# Refining a minibinder against an ArsR/SmtB transcription factor

The target was an ArsR/SmtB family transcription factor from an unclassified *Rhizobium*, possibly a single domain of it.

Target sequence: MKLQDNPQHLALAADLVRCLANPYRLRIVEKIWRKEASVGELSSSLSLSQSALSQHLAILRASNIVSTRRHMQTIYYTLSSPAAVEVLEALQDIFSEERAAERTDF

Starting 74-residue minibinder: MSFEERLKKIMEEALKKVSGLSEEKKKNVEKKLEKLKKFIKELAEILGEEYFDDAVEAFEVYVDMYVQKVLANQ

Predicted complex (target, then binder):
């Protein structure tokens, strides 16, 4: 891992670890990693009320982990933090291999 | 309880949850959890003791999600 080589990335990684030490926020980030999602799609996928989801999304926005894009009346979320991508890639590398049946990366 | 002991305890509890799996699957789970533990330890050591509680919590969340997926695939 290259985080040791850049102290500014380390501080961002610390905030990221703190923010993603929550199963719902980690699942949100995993869902939008490669493809944006609307609030409705996330609410359905995670079985969360939109009120509870909104609170988690606000935390992710405040930490600059996610960005929004508006199209018509719908707001879409996407993953915007390079540090978050690095953490998710590390987790995928850890869990992606071998004799176990297919796994979903998170 | 020390940082190392907290991670070890989370690991031991996770391995108990998968104790009913085949020996090969248990070894694979243990291998993945050891890699995850190493990753968490490296982050925490670089970041400092202020972040140890957050790192333990993150490890527990990641372990629990992985174990749930492994058990769901049975």
């Amino acid at each position: 891992m290259k985080l040791q080589d850049n102290p500014q990335h380390l501080a961002l990684a610390a905030d990221l670890v703190r923010c993603l030490a929550n199963p719902y926020r980690l699942r949100i980030v995993e869902k939008i990693w490669r493809k944006e999602a609307s609030v409705g799609e996330l609410s359905s996928s995670l079985s969360l009320s939109q009120s509870a989801l909104s609170q988690h999304l606000a935390i992710l926005r405040a930490s600059n982990i996610v960005s929004t894009r508006r199209h018509m009346q719908t707001i879409y979320y996407t993953l915007s933090s390079p540090a978050a991508v690095e953490v998710l890639e590390a987790l995928q590398d850890i869990f992606s291999e071998e004799r176990a049946a297919e796994r979903t990366d998170f | 309880m020390s940082f190392e002991e907290r991670l070890k305890k989370i690991m031991e509890e996770a391995l108990k949850k998968v104790s009913g799996l085949s020996e090969e699957k248990k070894k694979n789970v243990e291998k993945k959890l050891e890699k995850l533990k190493k990753f968490i330890k490296e982050l925490a050591e670089i970041l400092g003791e202020e972040y140890f509680d957050d790192a333990v919590e993150a490890f527990e969340v990641y372990v629990d999600m992985y174990v749930q997926k492994v058990l769901a695939n049975q």

The site was mostly helical. Nonpolar target residues, including Val17, Leu20, Leu26, Leu91, Ile94 and Phe95, lay alongside charged ones such as Arg18, Arg27, Glu30 and Glu97. The binder faced them with helices 2 and 3. All structures and binding effects were computed rather than measured.

## Candidate 1

Ile46→Glu and Met65→Val changed binder residues that touched target Leu10 and target Leu26 and Arg27, respectively. Given these mutations, the model expected improved binding, and this became the current lead. Glu46 met target Gln4 and Leu10, while Val65 rested on target Pro23 and Leu26. The compact valine may have fitted better, but neither mutation was tested alone.

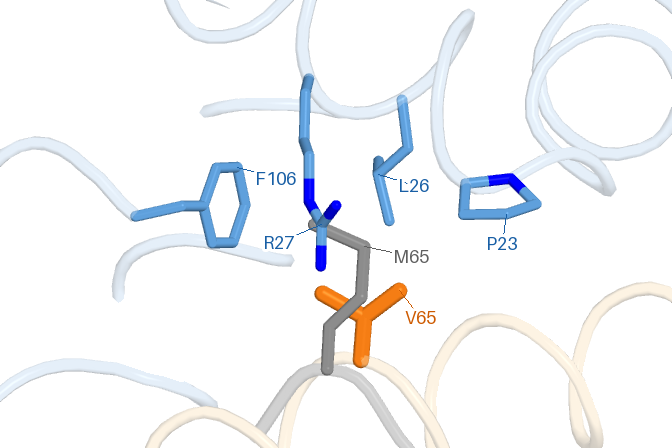
Met65→Val, with the old side chain gray, the new one orange, and target Pro23, Leu26 and Arg27 blue. Throughout, dashed lines are the polar contacts of just the one model drawn; only those that persist from model to model count as bonds in the text.

## Candidate 2

Asp54→Val replaced a helix 3 residue salt-bridged to target Arg18. Once it was introduced, the predicted interaction weakened. Valine touched target Val17 and Arg18, but in this background the nonpolar contact apparently did not repay the lost charge pairing.

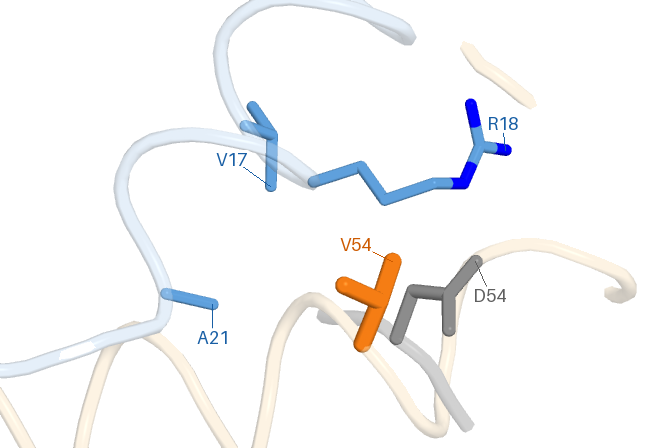
Asp54→Val beside target Val17, Arg18 and Ala21.

## Candidate 3

Tyr62→Leu and Lys69→His both lay in helix 3. The tyrosine had hydrogen-bonded to the target's Val17 backbone and nestled against its Leu20, Leu26 and Leu91; the lysine grazed target Glu30. Predicted binding was far weaker than the current lead's. No reliable pose emerged, though leucine may have been too small to replace the ring.

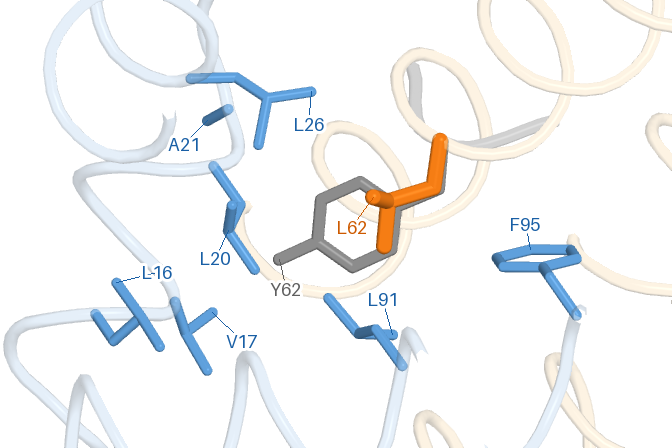
Tyr62→Leu among target Val17, Leu20, Leu26 and Leu91.

## Candidate 4

Asp54→Phe and Tyr66→Asn altered the binder's partners for target Arg18 and Phe95, respectively. This variant was predicted to bind far worse. It could not be placed with confidence; losing a salt bridge and an aromatic contact together was a plausible cause.

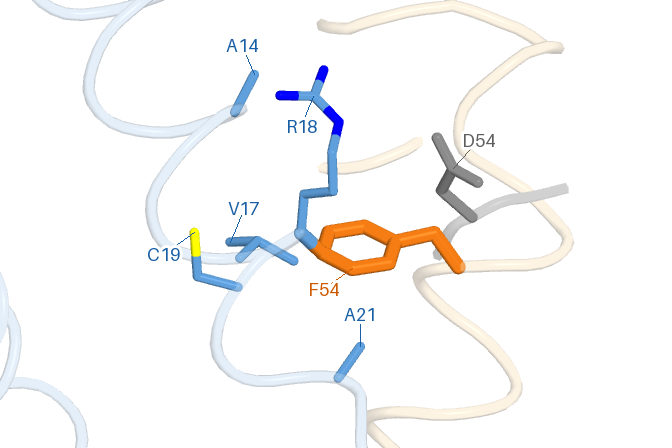
Asp54→Phe near target Ala14, Val17 and Arg18.

## Candidate 5

Tyr62→Phe removed the hydroxyl from the residue bonded to the target's Val17 backbone. The prediction was a probable impairment. The ring still lay against target Leu20, Leu26 and Leu91, so the lost bond and packing at Val17 likely mattered in this setting.

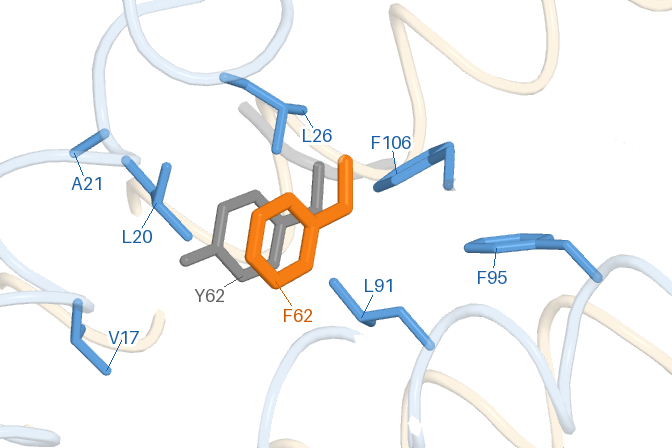
Tyr62→Phe with target Val17, Leu20, Leu26 and Leu91.

## Candidate 6

Leu36→Glu changed a helix 2 contact with target Ile94, and Val65→Asp a helix 3 contact with target Pro23 and Leu26. The computed effect on binding was strongly unfavorable. No dependable pose remained, probably because burying carboxylates against nonpolar surfaces strips away their water without compensation.

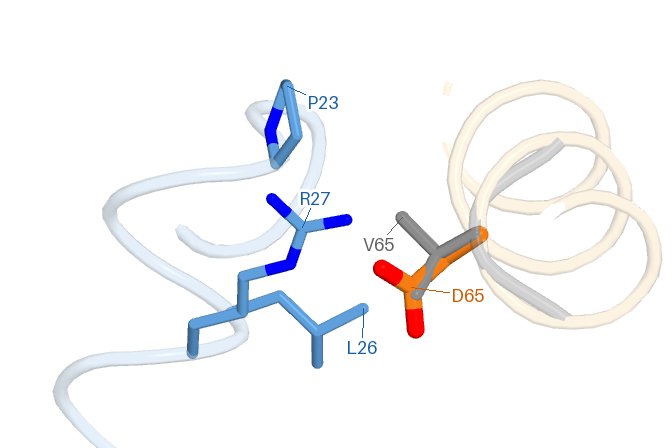
Val65→Asp laid onto the earlier pose, near target Pro23, Leu26 and Arg27.

## Candidate 7

Ala58→Val and Val61→Glu sat midway along helix 3, where the alanine touched target Val17 and the valine covered target Ala21, Asn22 and Pro23. Given this pair, the model expected greatly diminished binding. The geometry was unresolved, leaving crowding at 58 and buried charge at 61 as possible explanations.

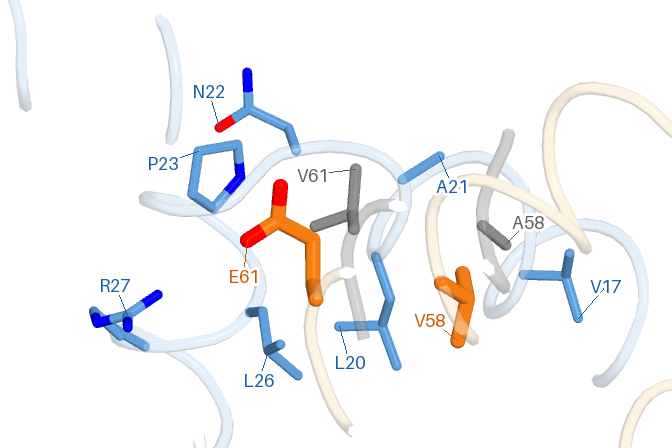
Val61→Glu and Ala58→Val facing target Val17, Ala21, Asn22 and Pro23.

## Candidate 8

Asp54→Val returned with Val63→Ala and Lys69→Glu. Asp54 had paired with target Arg18, Val63 had no steady partner, and Lys69 brushed target Glu30. With these introduced, the modelled interaction weakened. The pose shifted, with Val54 on target Val17 and Arg18, and Glu69 just reaching target Arg27. The missing salt bridge may have contributed.

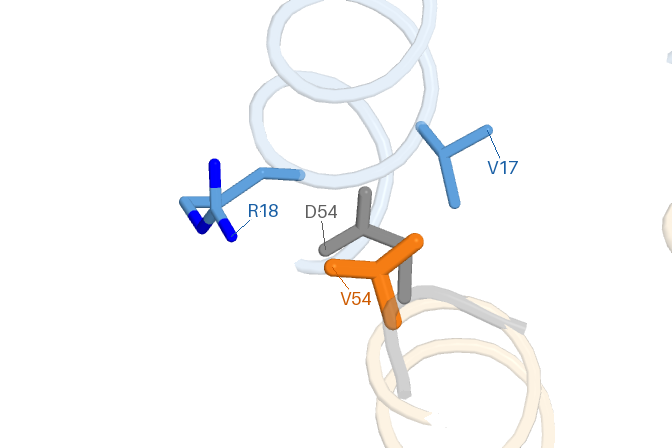
Asp54→Val by target Val17 and Arg18, with the old binder laid onto the new pose.

## Candidate 9

Tyr62→Phe, Asp64→Asn and Tyr66→Gly came together. Tyr62 had bonded to target Val17, Asp64 had no lasting contact, and Tyr66 leaned on target Phe95. Binding was computed to be weaker than the current lead's. Phe62 lacked the hydrogen bond and Gly66 scarcely reached Phe95; glycine may also have loosened the helix.

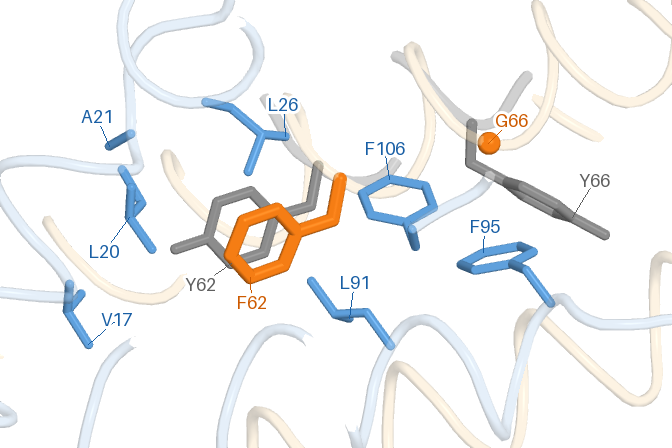
Tyr62→Phe and Tyr66→Gly near target Val17, Leu26, Leu91 and Phe95.

## Candidate 10

Leu47→Trp changed a helix 2 residue lying on target Leu10 and Ala14, while Tyr66→Val changed a partner of target Phe95. The variant was expected to bind much worse. Without a trustworthy pose, an oversized tryptophan and the lost ring at 66 both remained suspects.

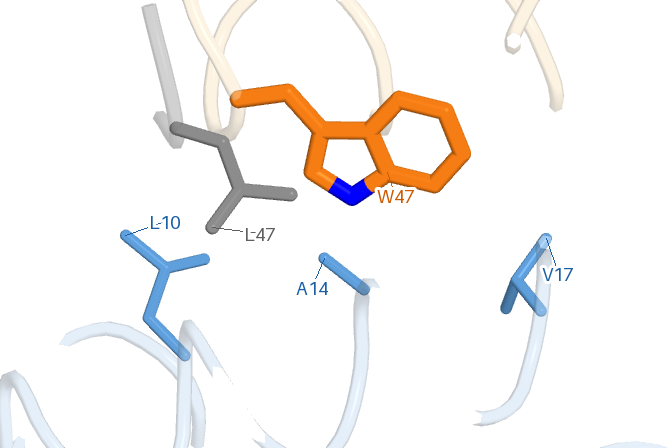
Leu47→Trp beside target Leu10, Ala14 and Val17.

## Candidate 11

Asp54→Val and Tyr62→Phe were combined, at the residues bonded to target Arg18 and Val17. The prediction was a probable improvement, and the pair entered the current lead, although each had failed alone. The pose shifted: Val54 lay on target Val17 and Arg18, Phe62 kept its leucine contacts, and binder Lys32 and Leu36 engaged target Phe95. Releasing both polar anchors may have let the binder settle differently, though similar contacts arose with Val54 alone and so did not fully explain the gain.

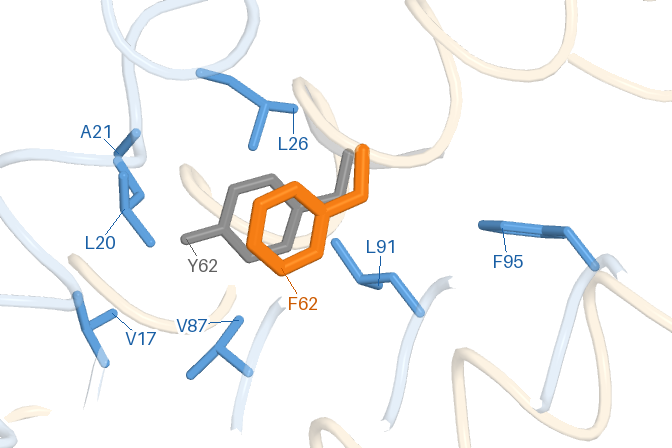
Tyr62→Phe amid target Leu20, Leu26, Val87 and Leu91.

## Candidate 12

Phe39→Trp enlarged a helix 2 residue on target Ala90 and Ile94, and Val54→Met lengthened one on target Val17 and Arg18. The predicted effect was unfavorable. Both kept those partners and Met54 added target Ala14, but binder Phe62 left target Leu20. The extra bulk perhaps disturbed neighboring packing.

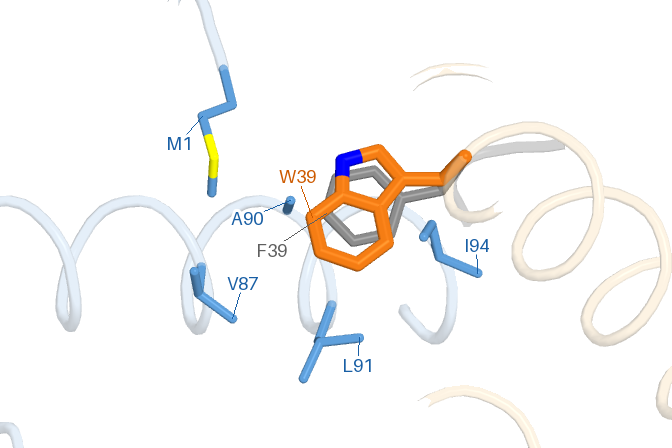
Phe39→Trp against target Val87, Ala90, Leu91 and Ile94.

## Candidate 13

Glu46→Ile, Tyr66→Gly and Lys69→Glu followed. In the current lead, Glu46 touched target Leu3, Tyr66 touched target Phe95, and Lys69 bridged to target Glu30 and bonded to the target's Phe106 backbone. Given these mutations, the model expected diminished binding. Ile46 and Gly66 made only glancing contacts, and Glu69 made no steady one, possibly because Glu30 repelled it.

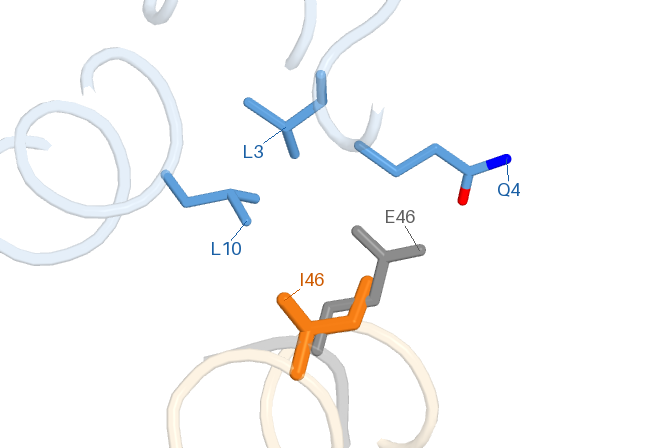
Glu46→Ile near target Leu3, Gln4 and Leu10.

## Candidate 14

Gln68→Glu charged a helix 3 position with no regular target contact. Once it was introduced, the predicted interaction strengthened, and the mutation was kept. Glu68 formed a salt bridge with target Arg27, the likely source of the gain. Binder Asn28 also acquired a hydrogen bond to target Glu97.

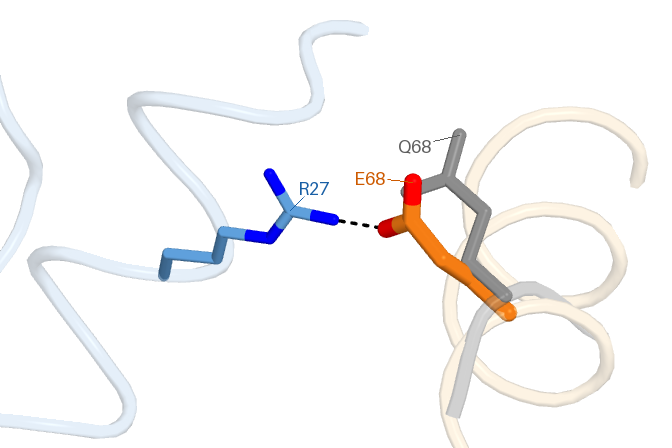
Gln68→Glu opposite target Arg27.

## Candidate 15

Asn28→Thr replaced the helix 2 residue now bonded to target Glu97. Modelled binding was weaker than the current lead's. Threonine only skimmed target Glu98, and binder Lys35 took over from Lys32 in bridging to Glu97. Threonine probably lacked the reach to keep asparagine's bond.

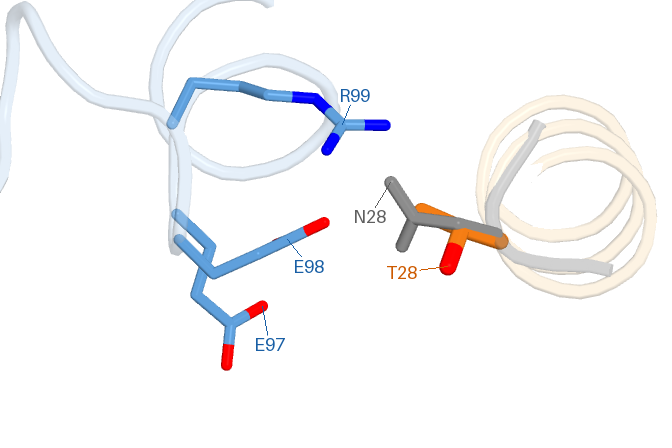
Asn28→Thr near target Glu97, Glu98 and Arg99.

## Candidate 16

Glu42→Ser in helix 2 came with Phe59→His and Val63→Ala in helix 3, all at positions without steady target contacts. The variant was predicted to bind better and became the current lead. The new residues also stayed off the target, while binder Phe62 gained target Val87. The effect may have been indirect; the contacts did not identify its source.

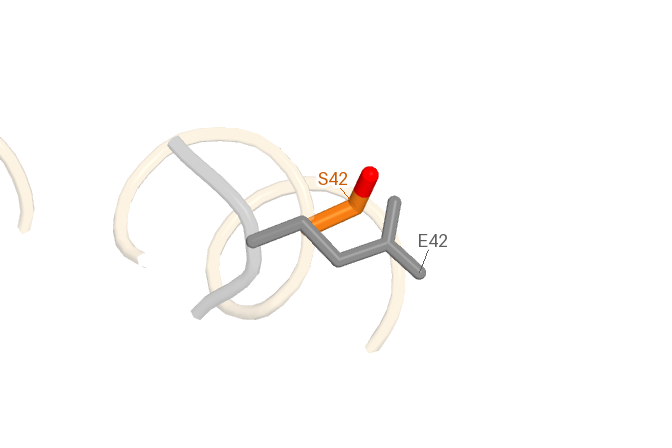
Glu42→Ser, with no target residue close enough to draw.

## Candidate 17

Phe39→Ala shortened the side chain resting on target Ala90 and Ile94. The prediction was a severe impairment. No convincing pose survived this single mutation, suggesting that the ring was a major hydrophobic anchor.

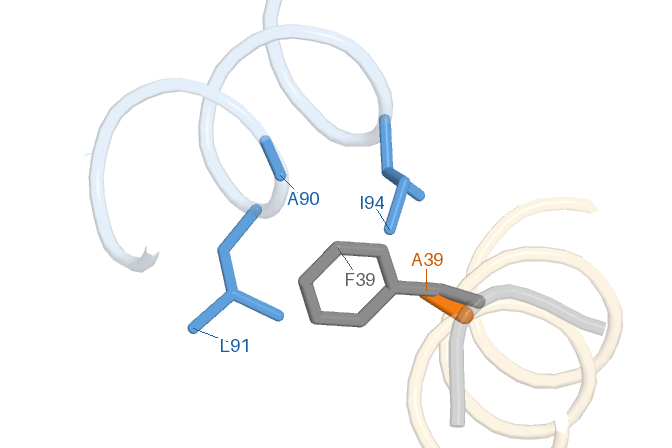
Phe39→Ala beside target Ala90, Leu91 and Ile94.

## Candidate 18

Ala58→Met extended a residue that lightly touched target Val17 and Ala21. Its computed effect was unfavorable. Methionine pressed against target Val17, Leu20 and Ala21, but binder Val65 lost target Pro23. Like the earlier valine, it may have been too large for this gap.

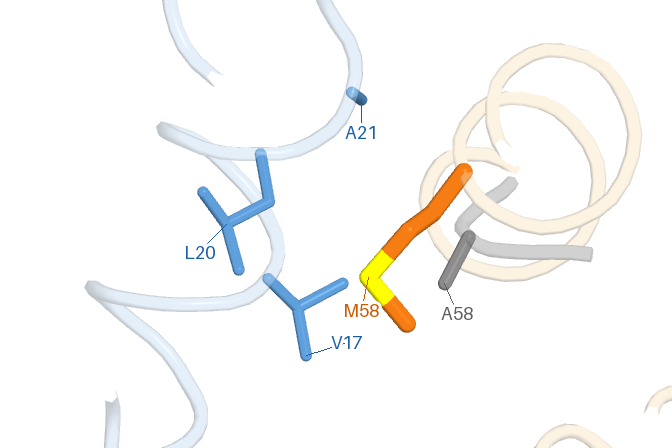
Ala58→Met facing target Val17, Leu20 and Ala21.

## The final design

Candidate 16 was the best overall, with predicted binding far better than the start. It carried Glu42→Ser, Ile46→Glu, Asp54→Val, Phe59→His, Tyr62→Phe, Val63→Ala, Met65→Val and Gln68→Glu.

Final sequence: MSFEERLKKIMEEALKKVSGLSEEKKKNVEKKLEKLKKFIKSLAEELGEEYFDVAVEAHEVFADVYVEKVLANQ

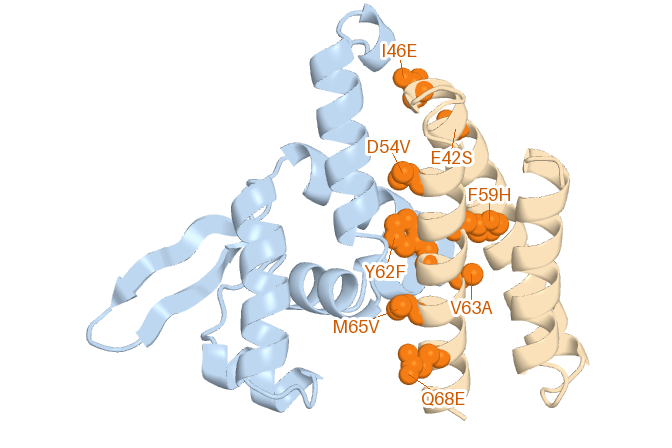
The final complex, with the target pale blue, the binder pale orange and the mutated side chains as orange spheres.

## What this target wants

The predictions favored a closely fitted nonpolar core. Binder Phe39 covered target Ala90 and Ile94, and a ring at 62 sat among target Leu20, Leu26 and Leu91. Valines at 61 and 65 flanked target Pro23, and position 58 did best as alanine. Binder Leu36 and Tyr66 met target Phe95, and Leu47 met target Ala14, though these were only mutated alongside other positions. Binder Val54 and Phe62 helped only as a pair.

Around that core, the predictions favored complementary polar groups: binder Glu68 with target Arg27, binder Lys69 with target Glu30, and binder Asn28, Lys32 and Lys35 along the target's acidic Glu97–Glu98 loop.

They argued against shrinking binder position 39 or enlarging 58. With less certainty, because the mutations came in groups, they also disfavored acids at 36, 61, 65 or 69 and removal of the rings at 62 or 66.